# Shaping an antibody Fv against a Variovorax protein

The target is a carboxypeptidase regulatory-like domain-containing protein from Variovorax: MSSVQAFIISKNLRRALLVCACAAGAFGAQAQSAMPQWKGEGAVRYVCGGIGSDESNAIRAAMKDHPLALLFARADGAYLADVQVDIKGADGAPSLTWRASGPVCLVDIPAGRYTISATTTGGDAKSQSVTVGGGSKTASFRF

The starting antibody Fv is: VH: EVQLQQSGPELVKPGASVKVSCKASGYTFTDLAMYWVKQNHGESLEWIAYIDLDLPRIFYNQKFQGKATVTLDKSSSTAFMHLNSLTSEDSAVYYCARYYGRATFWGQGTLVTVSA VL: QAVVTQESALTTSPGETVTLTCRSSTGIDPDISFVNWVQEKPDHLFSGLIGVDNKRNPGVPARFSGSLTGDKAVLTITGAQTEDEAIYFCALLDFFIWVFGGGTKLTVL

Numbering is sequential along each chain, not by antibody convention. Binder residues are marked VH or VL; all others belong to the target.

The site centres on the loop around Tyr79, which VL Ile32, Phe34, Leu93, Phe95 and Phe96 all contact. A second loop, Gly50 to Gly52, meets both chains. Three salt bridges flank this core: VH Asp54 with Arg74, VL Asp53 with Arg142, and VL Asp94 with Arg60. All structures and outcomes here are computed, and none comes from an assay.

## 1. VH G101S + VL D31F

VH Gly101 has no steady target contact, and VL Asp31 grazes Ser140 and Arg142. Swapping in serine and phenylalanine is predicted to give a weaker binder than the starting design, which remains the running best. No reliable pose emerges to explain why.

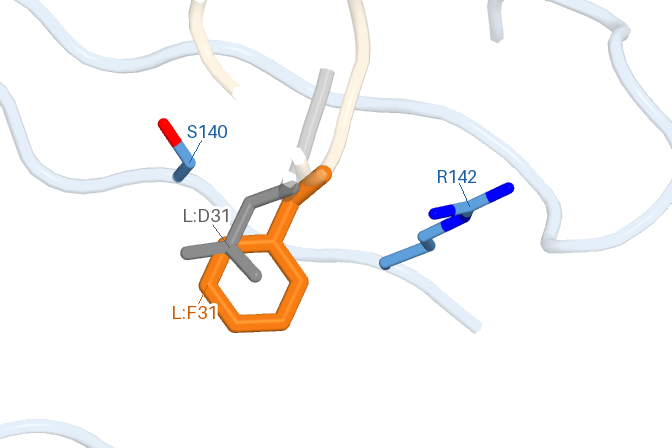
VL D31F near Ser140 and Arg142, with the old side chain gray, the new one orange and target residues blue. Throughout, dashed lines are the polar contacts of just the one model drawn; the text follows the consensus of the predictions, so the two can differ.

## 2. VH G101S + VL I32V + VL L93F

VH Gly101 makes no stable contact. VL Ile32 rests on Leu71 and VL Leu93 on Tyr79, and both form backbone hydrogen bonds to Tyr79. For predicted binding, the combination is beneficial, and it becomes the running best.

Both bonds survive a shift in pose. VL Val32 adds Ala73, VL Asp29 hydrogen-bonds to Ser140 and VL Val52 meets Gly77, while VH Leu55 leaves Ala81. A smaller aliphatic residue and a larger aromatic one may together fit better around Tyr79, although no mutation is isolated.

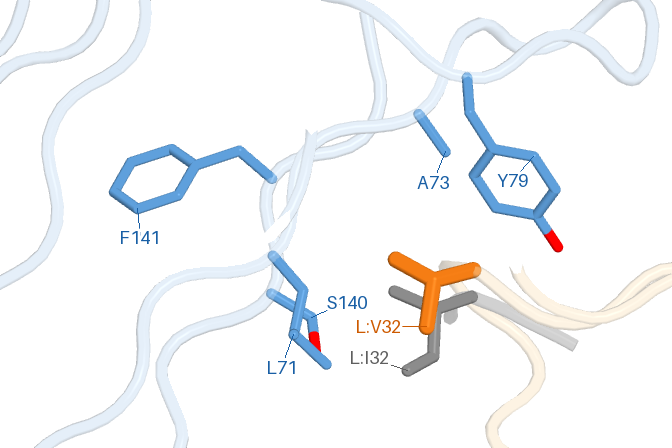
VL I32V with Leu71, Ala73, Tyr79 and Ser140.

## 3. VL D31F + VL F96N

VL Asp31 brushes Ala73, Ser140 and Arg142, while VL Phe96 covers Gly50 to Gly52, Tyr79 and Pro103. Our calculations indicate that the pair strongly disfavors complex formation, and it is dropped. The pose is unresolved, but the lost aromatic packing may go uncompensated in this background.

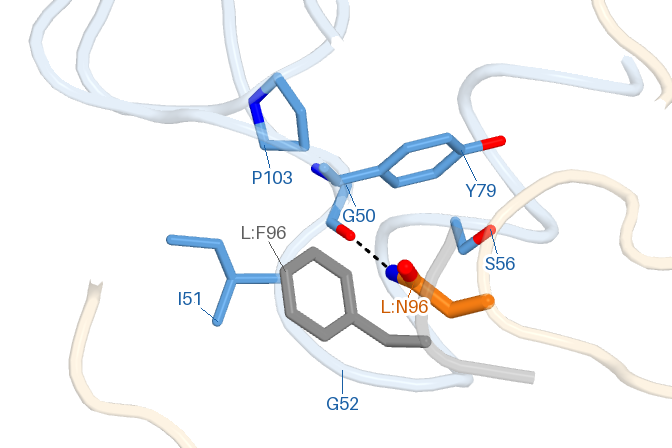
VL F96N with Gly50, Ile51, Tyr79 and Pro103.

## 4. VH D52N + VH T104D

Neither VH Asp52 nor VH Thr104 contacts the target consistently. Predicted engagement is greatly reduced relative to the running best. No dependable complex is obtained, and the earlier contacts offer no explanation.

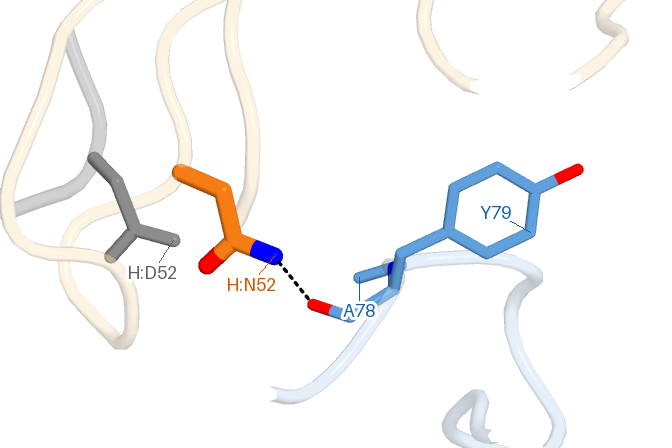
VH D52N beside Ala78 and Tyr79.

## 5. VH Y99F + VL D31F

VH Tyr99 only skims Gly77, as VL Asp31 does Ala73, Ser140 and Arg142. Introducing both phenylalanines is expected to leave a much weaker binder. Each removes a polar group, but without a trustworthy pose neither can be blamed.

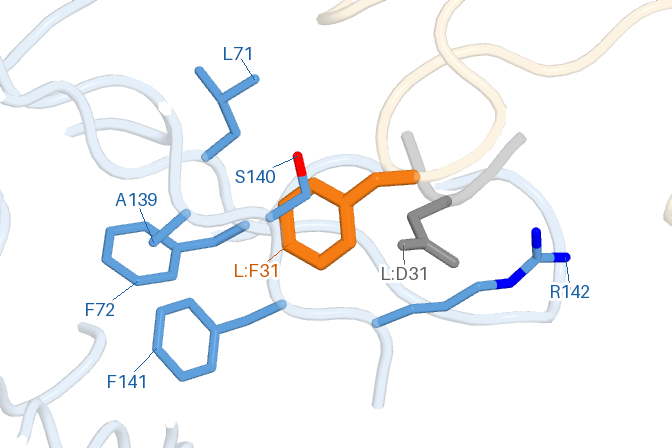
VL D31F laid onto the running best's pose, near Leu71, Ser140 and Arg142.

## 6. VH L32P + VL F93L

VH Leu32 lacks a steady contact, whereas VL Phe93 lies against Tyr79 and forms a backbone hydrogen bond to it. For modelled binding, the pair is highly detrimental, and placement becomes uncertain. Restoring leucine may cost aromatic packing, or proline may distort CDR-H1.

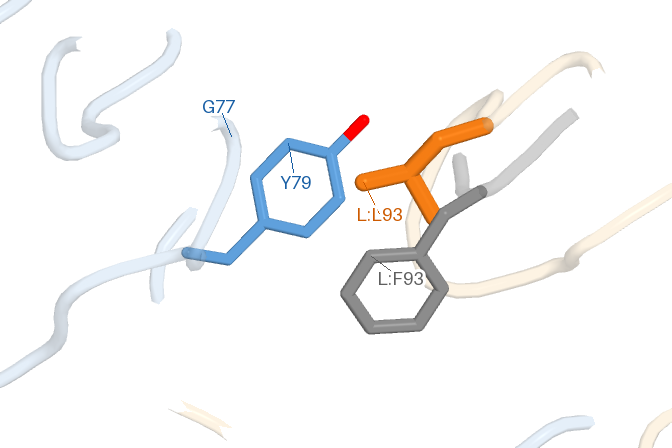
VL F93L beside Gly77 and Tyr79.

## 7. VL D53Y + VL D94Y

VL Asp53 and VL Asp94 form salt bridges with Arg142 and Arg60, respectively. The calculations indicate that these mutations strongly disfavor the complex. No pose is well defined; losing two charge pairs, which neutral tyrosines cannot reproduce, is a plausible cause.

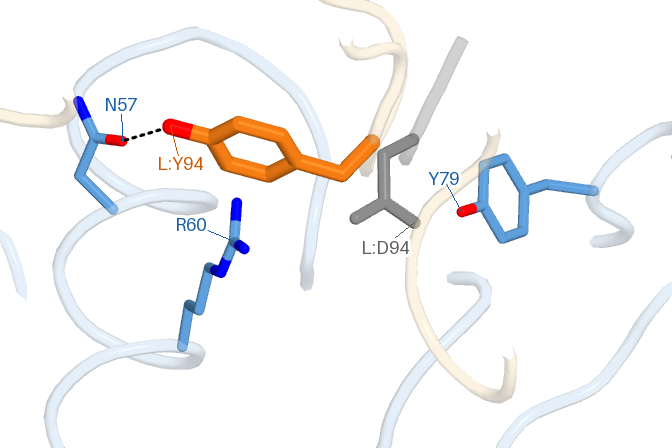
VL D94Y with Asn57, Arg60 and Tyr79.

## 8. VL S33T + VL F93M

VL Ser33 lightly touches Tyr79, which VL Phe93 holds through packing and a backbone hydrogen bond. Computed engagement falls far below that of the running best, with no reliable structure. Flexible methionine, like leucine, may suit Tyr79 less than a flat ring does, though threonine could also crowd the site.

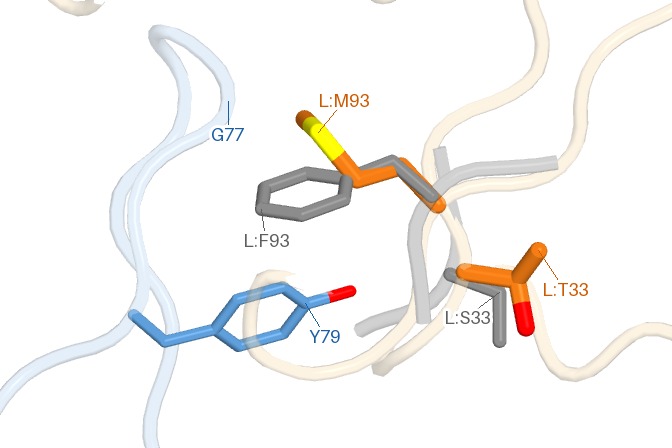
VL S33T + VL F93M laid onto the running best's pose, beside Gly77 and Tyr79.

## 9. VH L53G + VL D31F + VL F96N

VH Leu53 has no persistent contact, VL Asp31 grazes Ala73, Ser140 and Arg142, and VL Phe96 spans the Gly50 loop, Tyr79 and Pro103. The three replacements are predicted to leave a far weaker binder. As in candidate 3, the pose is undetermined, so adding glycine does not rescue the VL pair.

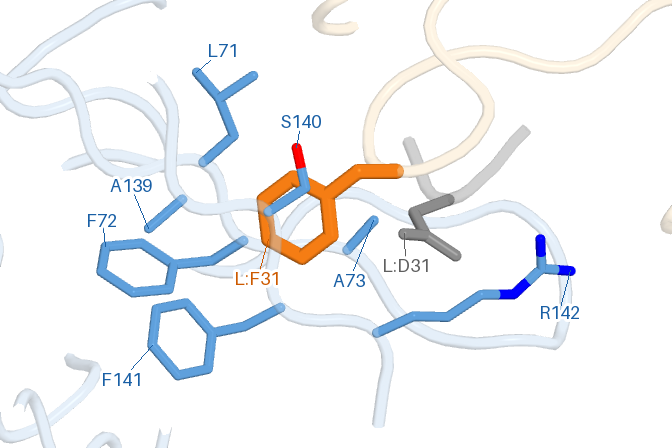
VL D31F superimposed on the running best's pose, near Ala73, Ser140 and Arg142.

## 10. VH D52N + VH R102Y + VL D31F

VH Asp52 has no steady partner, VH Arg102 brushes Ala75 and Asp76, and VL Asp31 skims Ala73, Ser140 and Arg142. For predicted binding, this set is strongly detrimental, and candidate 2 remains the running best. No credible pose results, and such marginal contacts do not explain the loss.

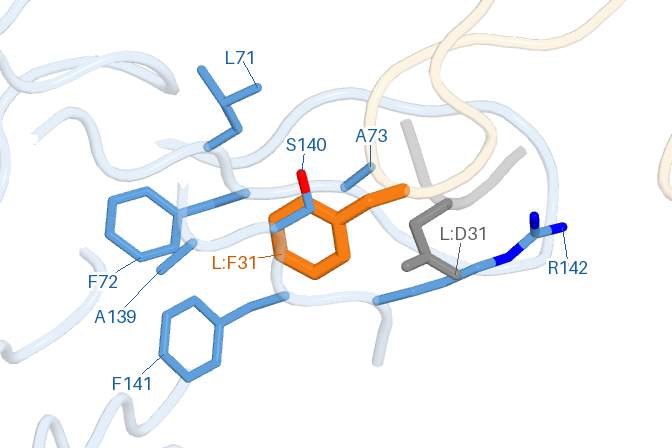
VL D31F overlaid on the running best's pose, with Leu71, Ala73 and Arg142.

## 11. VH D54Y + VL D31F

VH Asp54 pairs with Arg74, while VL Asp31 just reaches Ala73, Ser140 and Arg142. Our calculations indicate that these mutations strongly favor complex formation, and both are carried forward.

The Fv adopts a different pose. VL Phe31 settles against Met63, Ala69 to Leu71 and Thr138 to Ser140. VH Tyr54 rests on Leu80 and hydrogen-bonds to Thr120 and the Gly122 backbone. Covering nonpolar surface with two rings probably outweighs the lost salt bridge. Since every earlier candidate with VL D31F loses, its ring may need this pose to be useful; VH D54Y is not tested alone.

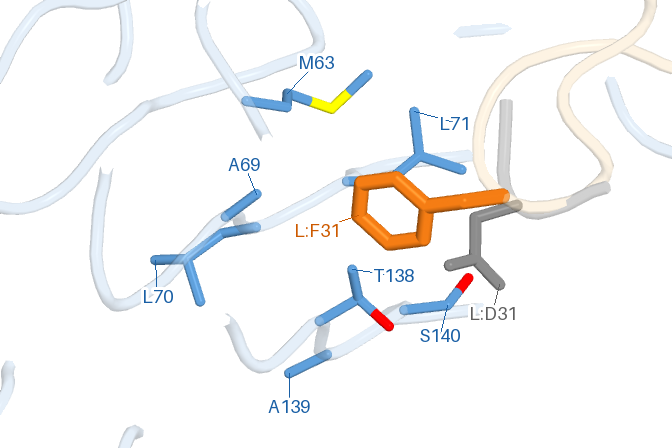
VL D31F with Met63, Ala69, Leu70, Leu71 and Thr138, the parent binder laid onto this candidate's pose.

## 12. VH D52N + VH Y99F + VH R102Y

VH Asp52 now grazes Ala78 and Tyr79, VH Tyr99 grazes Asp76, and VH Arg102 lies against Ala75. Modelled engagement is sharply reduced relative to the running best.

VH Asn52 hydrogen-bonds to the Tyr79 backbone and VH Phe99 meets Asp76, but VH Tyr102 makes only slight contact. The pose shifts, separating VL Phe34 from Tyr79 and Arg142, breaking the VL Asp53 salt bridge and bringing VH Arg98 near the like-charged Arg74. These costs apparently exceed the gains, which include a salt bridge between VH Asp31 and Arg74.

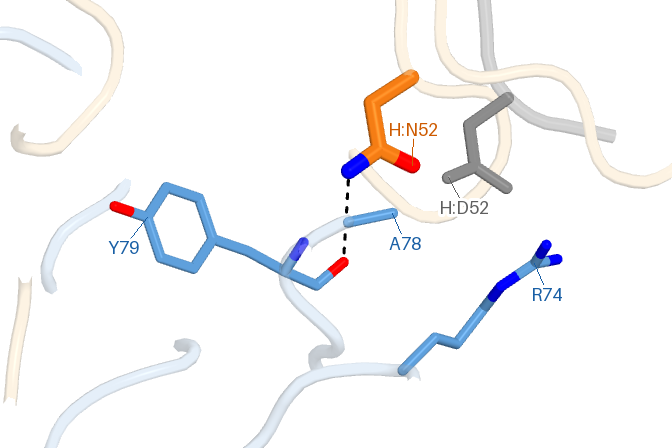
VH D52N with Arg74, Ala78 and Tyr79.

## 13. VH Y54E + VL S33E + VL D53G

VH Tyr54 engages Leu80, Thr120 and Gly122, VL Ser33 brushes Tyr79, and VL Asp53 pairs with Arg142. Swapping in two glutamates and a glycine is predicted to weaken binding greatly. The pose is uncertain, but losing both a ring and a salt bridge could account for this.

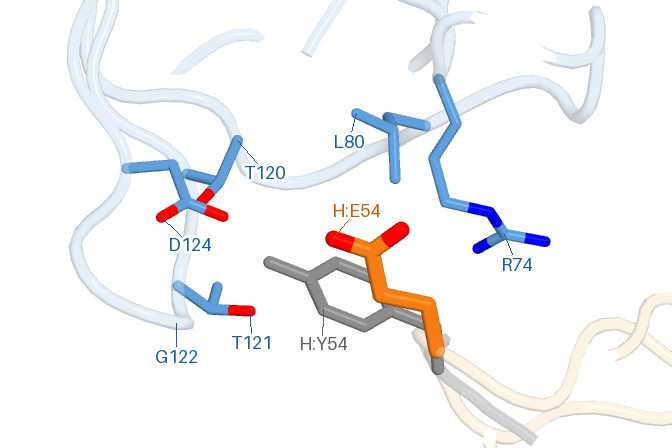
VH Y54E laid onto the running best's pose, among Arg74, Leu80, Thr120 and Gly122.

## 14. VH Y54V + VH Y99D + VL F34T

VH Tyr54 contacts Leu80, Thr120 and Gly122, VH Tyr99 skims Asp76, and VL Phe34 covers Gly77, Tyr79 and Arg142. For computed binding, the set is severely detrimental, and no convincing complex emerges. Removing three rings probably sacrifices packing, and VH Asp99 may repel Asp76.

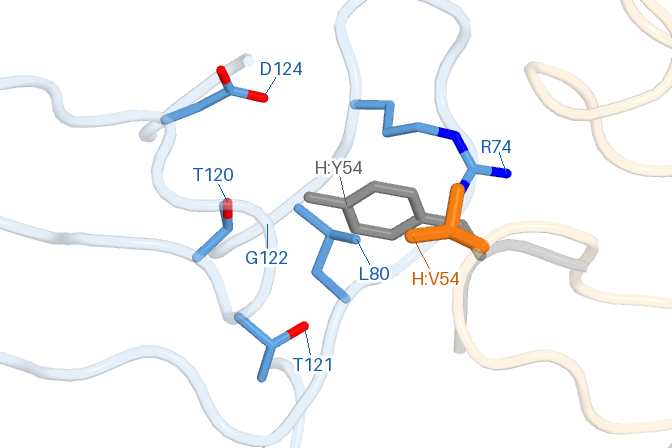
VH Y54V overlaid on the running best's pose, near Arg74, Leu80 and Thr120.

## 15. VH D31S + VH D52N

VH Asp31 lightly contacts Arg74, and VH Asp52 does the same with Ala78 and Tyr79. The calculations indicate that the pair strongly disfavors association, so candidate 11 is retained. Removing two negative charges near Arg74 may matter, but there is no dependable pose to support this.

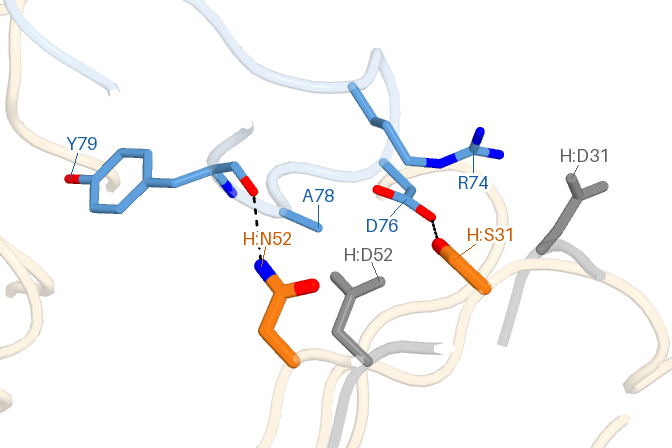
VH D31S + VH D52N with Arg74, Asp76, Ala78 and Tyr79.

## 16. VH D52N + VL F96N

VH Asp52 grazes Ala78 and Tyr79, while VL Phe96 rests on Gly50, Ile51, Tyr79 and Pro103. Predicted engagement is greatly improved relative to the running best, and both mutations are kept.

VH Asn52 hydrogen-bonds to the Tyr79 backbone, and VL Asn96 to the Gly50 backbone while still touching Tyr79. VH Tyr54 gains a hydrogen bond to Arg74 and VH Leu55 reaches Ile51 and Tyr79, although CDR-L1 gives up some packing. Asparagine can both donate and accept hydrogen bonds, which probably suits these exposed loop backbones. Both mutations also occur in losing candidates, so the benefit seems to depend on their pairing or background.

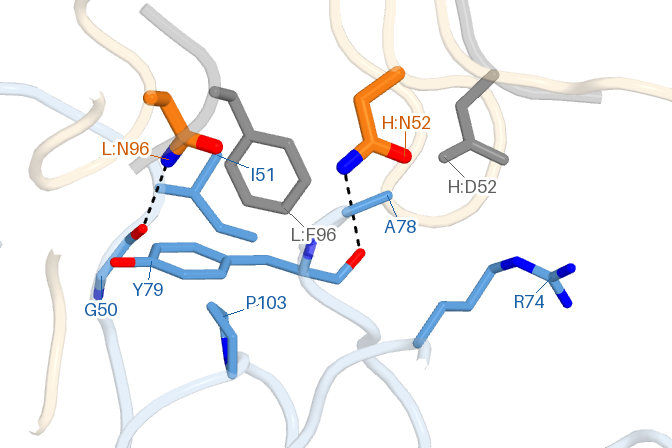
VH D52N + VL F96N with Gly50, Ile51, Ala78 and Tyr79.

## What the target wants from a binder

Candidate 16 is the best design overall, with a confidently modelled interface and far better predicted binding than the start. It carries VH D52N + D54Y + G101S and VL D31F + I32V + L93F + F96N.

Its sequence is: VH: EVQLQQSGPELVKPGASVKVSCKASGYTFTDLAMYWVKQNHGESLEWIAYINLYLPRIFYNQKFQGKATVTLDKSSSTAFMHLNSLTSEDSAVYYCARYYSRATFWGQGTLVTVSA VL: QAVVTQESALTTSPGETVTLTCRSSTGIDPFVSFVNWVQEKPDHLFSGLIGVDNKRNPGVPARFSGSLTGDKAVLTITGAQTEDEAIYFCALFDFNIWVFGGGTKLTVL

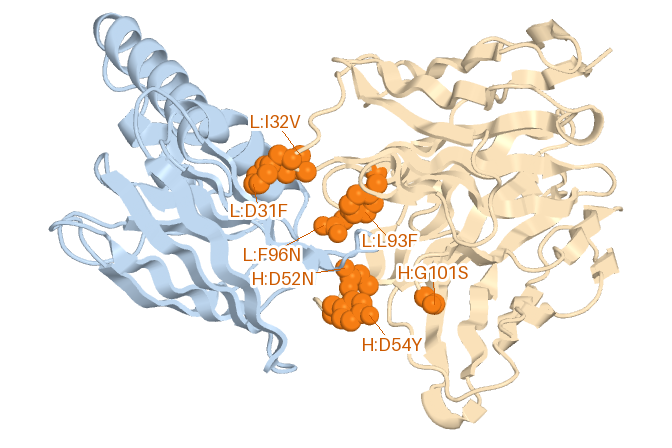
The final complex, with the target pale blue, the binder pale orange and side chains that differ from the start as orange spheres.

The predictions favor surrounding Tyr79 with hydrophobic side chains, VL Phe93 and VH Leu55, supported by backbone hydrogen bonds from VL Val32 and VL Phe95. They also favor an aromatic ring at VL 31 for the Met63 and Leu71 patch, and tyrosine at VH 54 for Leu80 and Arg74. With those rings present, small amides at VH 52 and VL 96 together suit the Tyr79 and Gly50 backbones. VH Arg57 and VH Phe59 cover Ile51, and an acid at VL 94 complements Arg60.

The predictions disfavor combinations that strip the rings from VH 54, VL 34 or VL 93, remove both acids at VL 53 and VL 94, or bring positive charge near Arg74. Because every candidate changes several residues, these preferences apply to combinations: the same mutation can accompany a large predicted loss or gain, depending on its partners and the pose.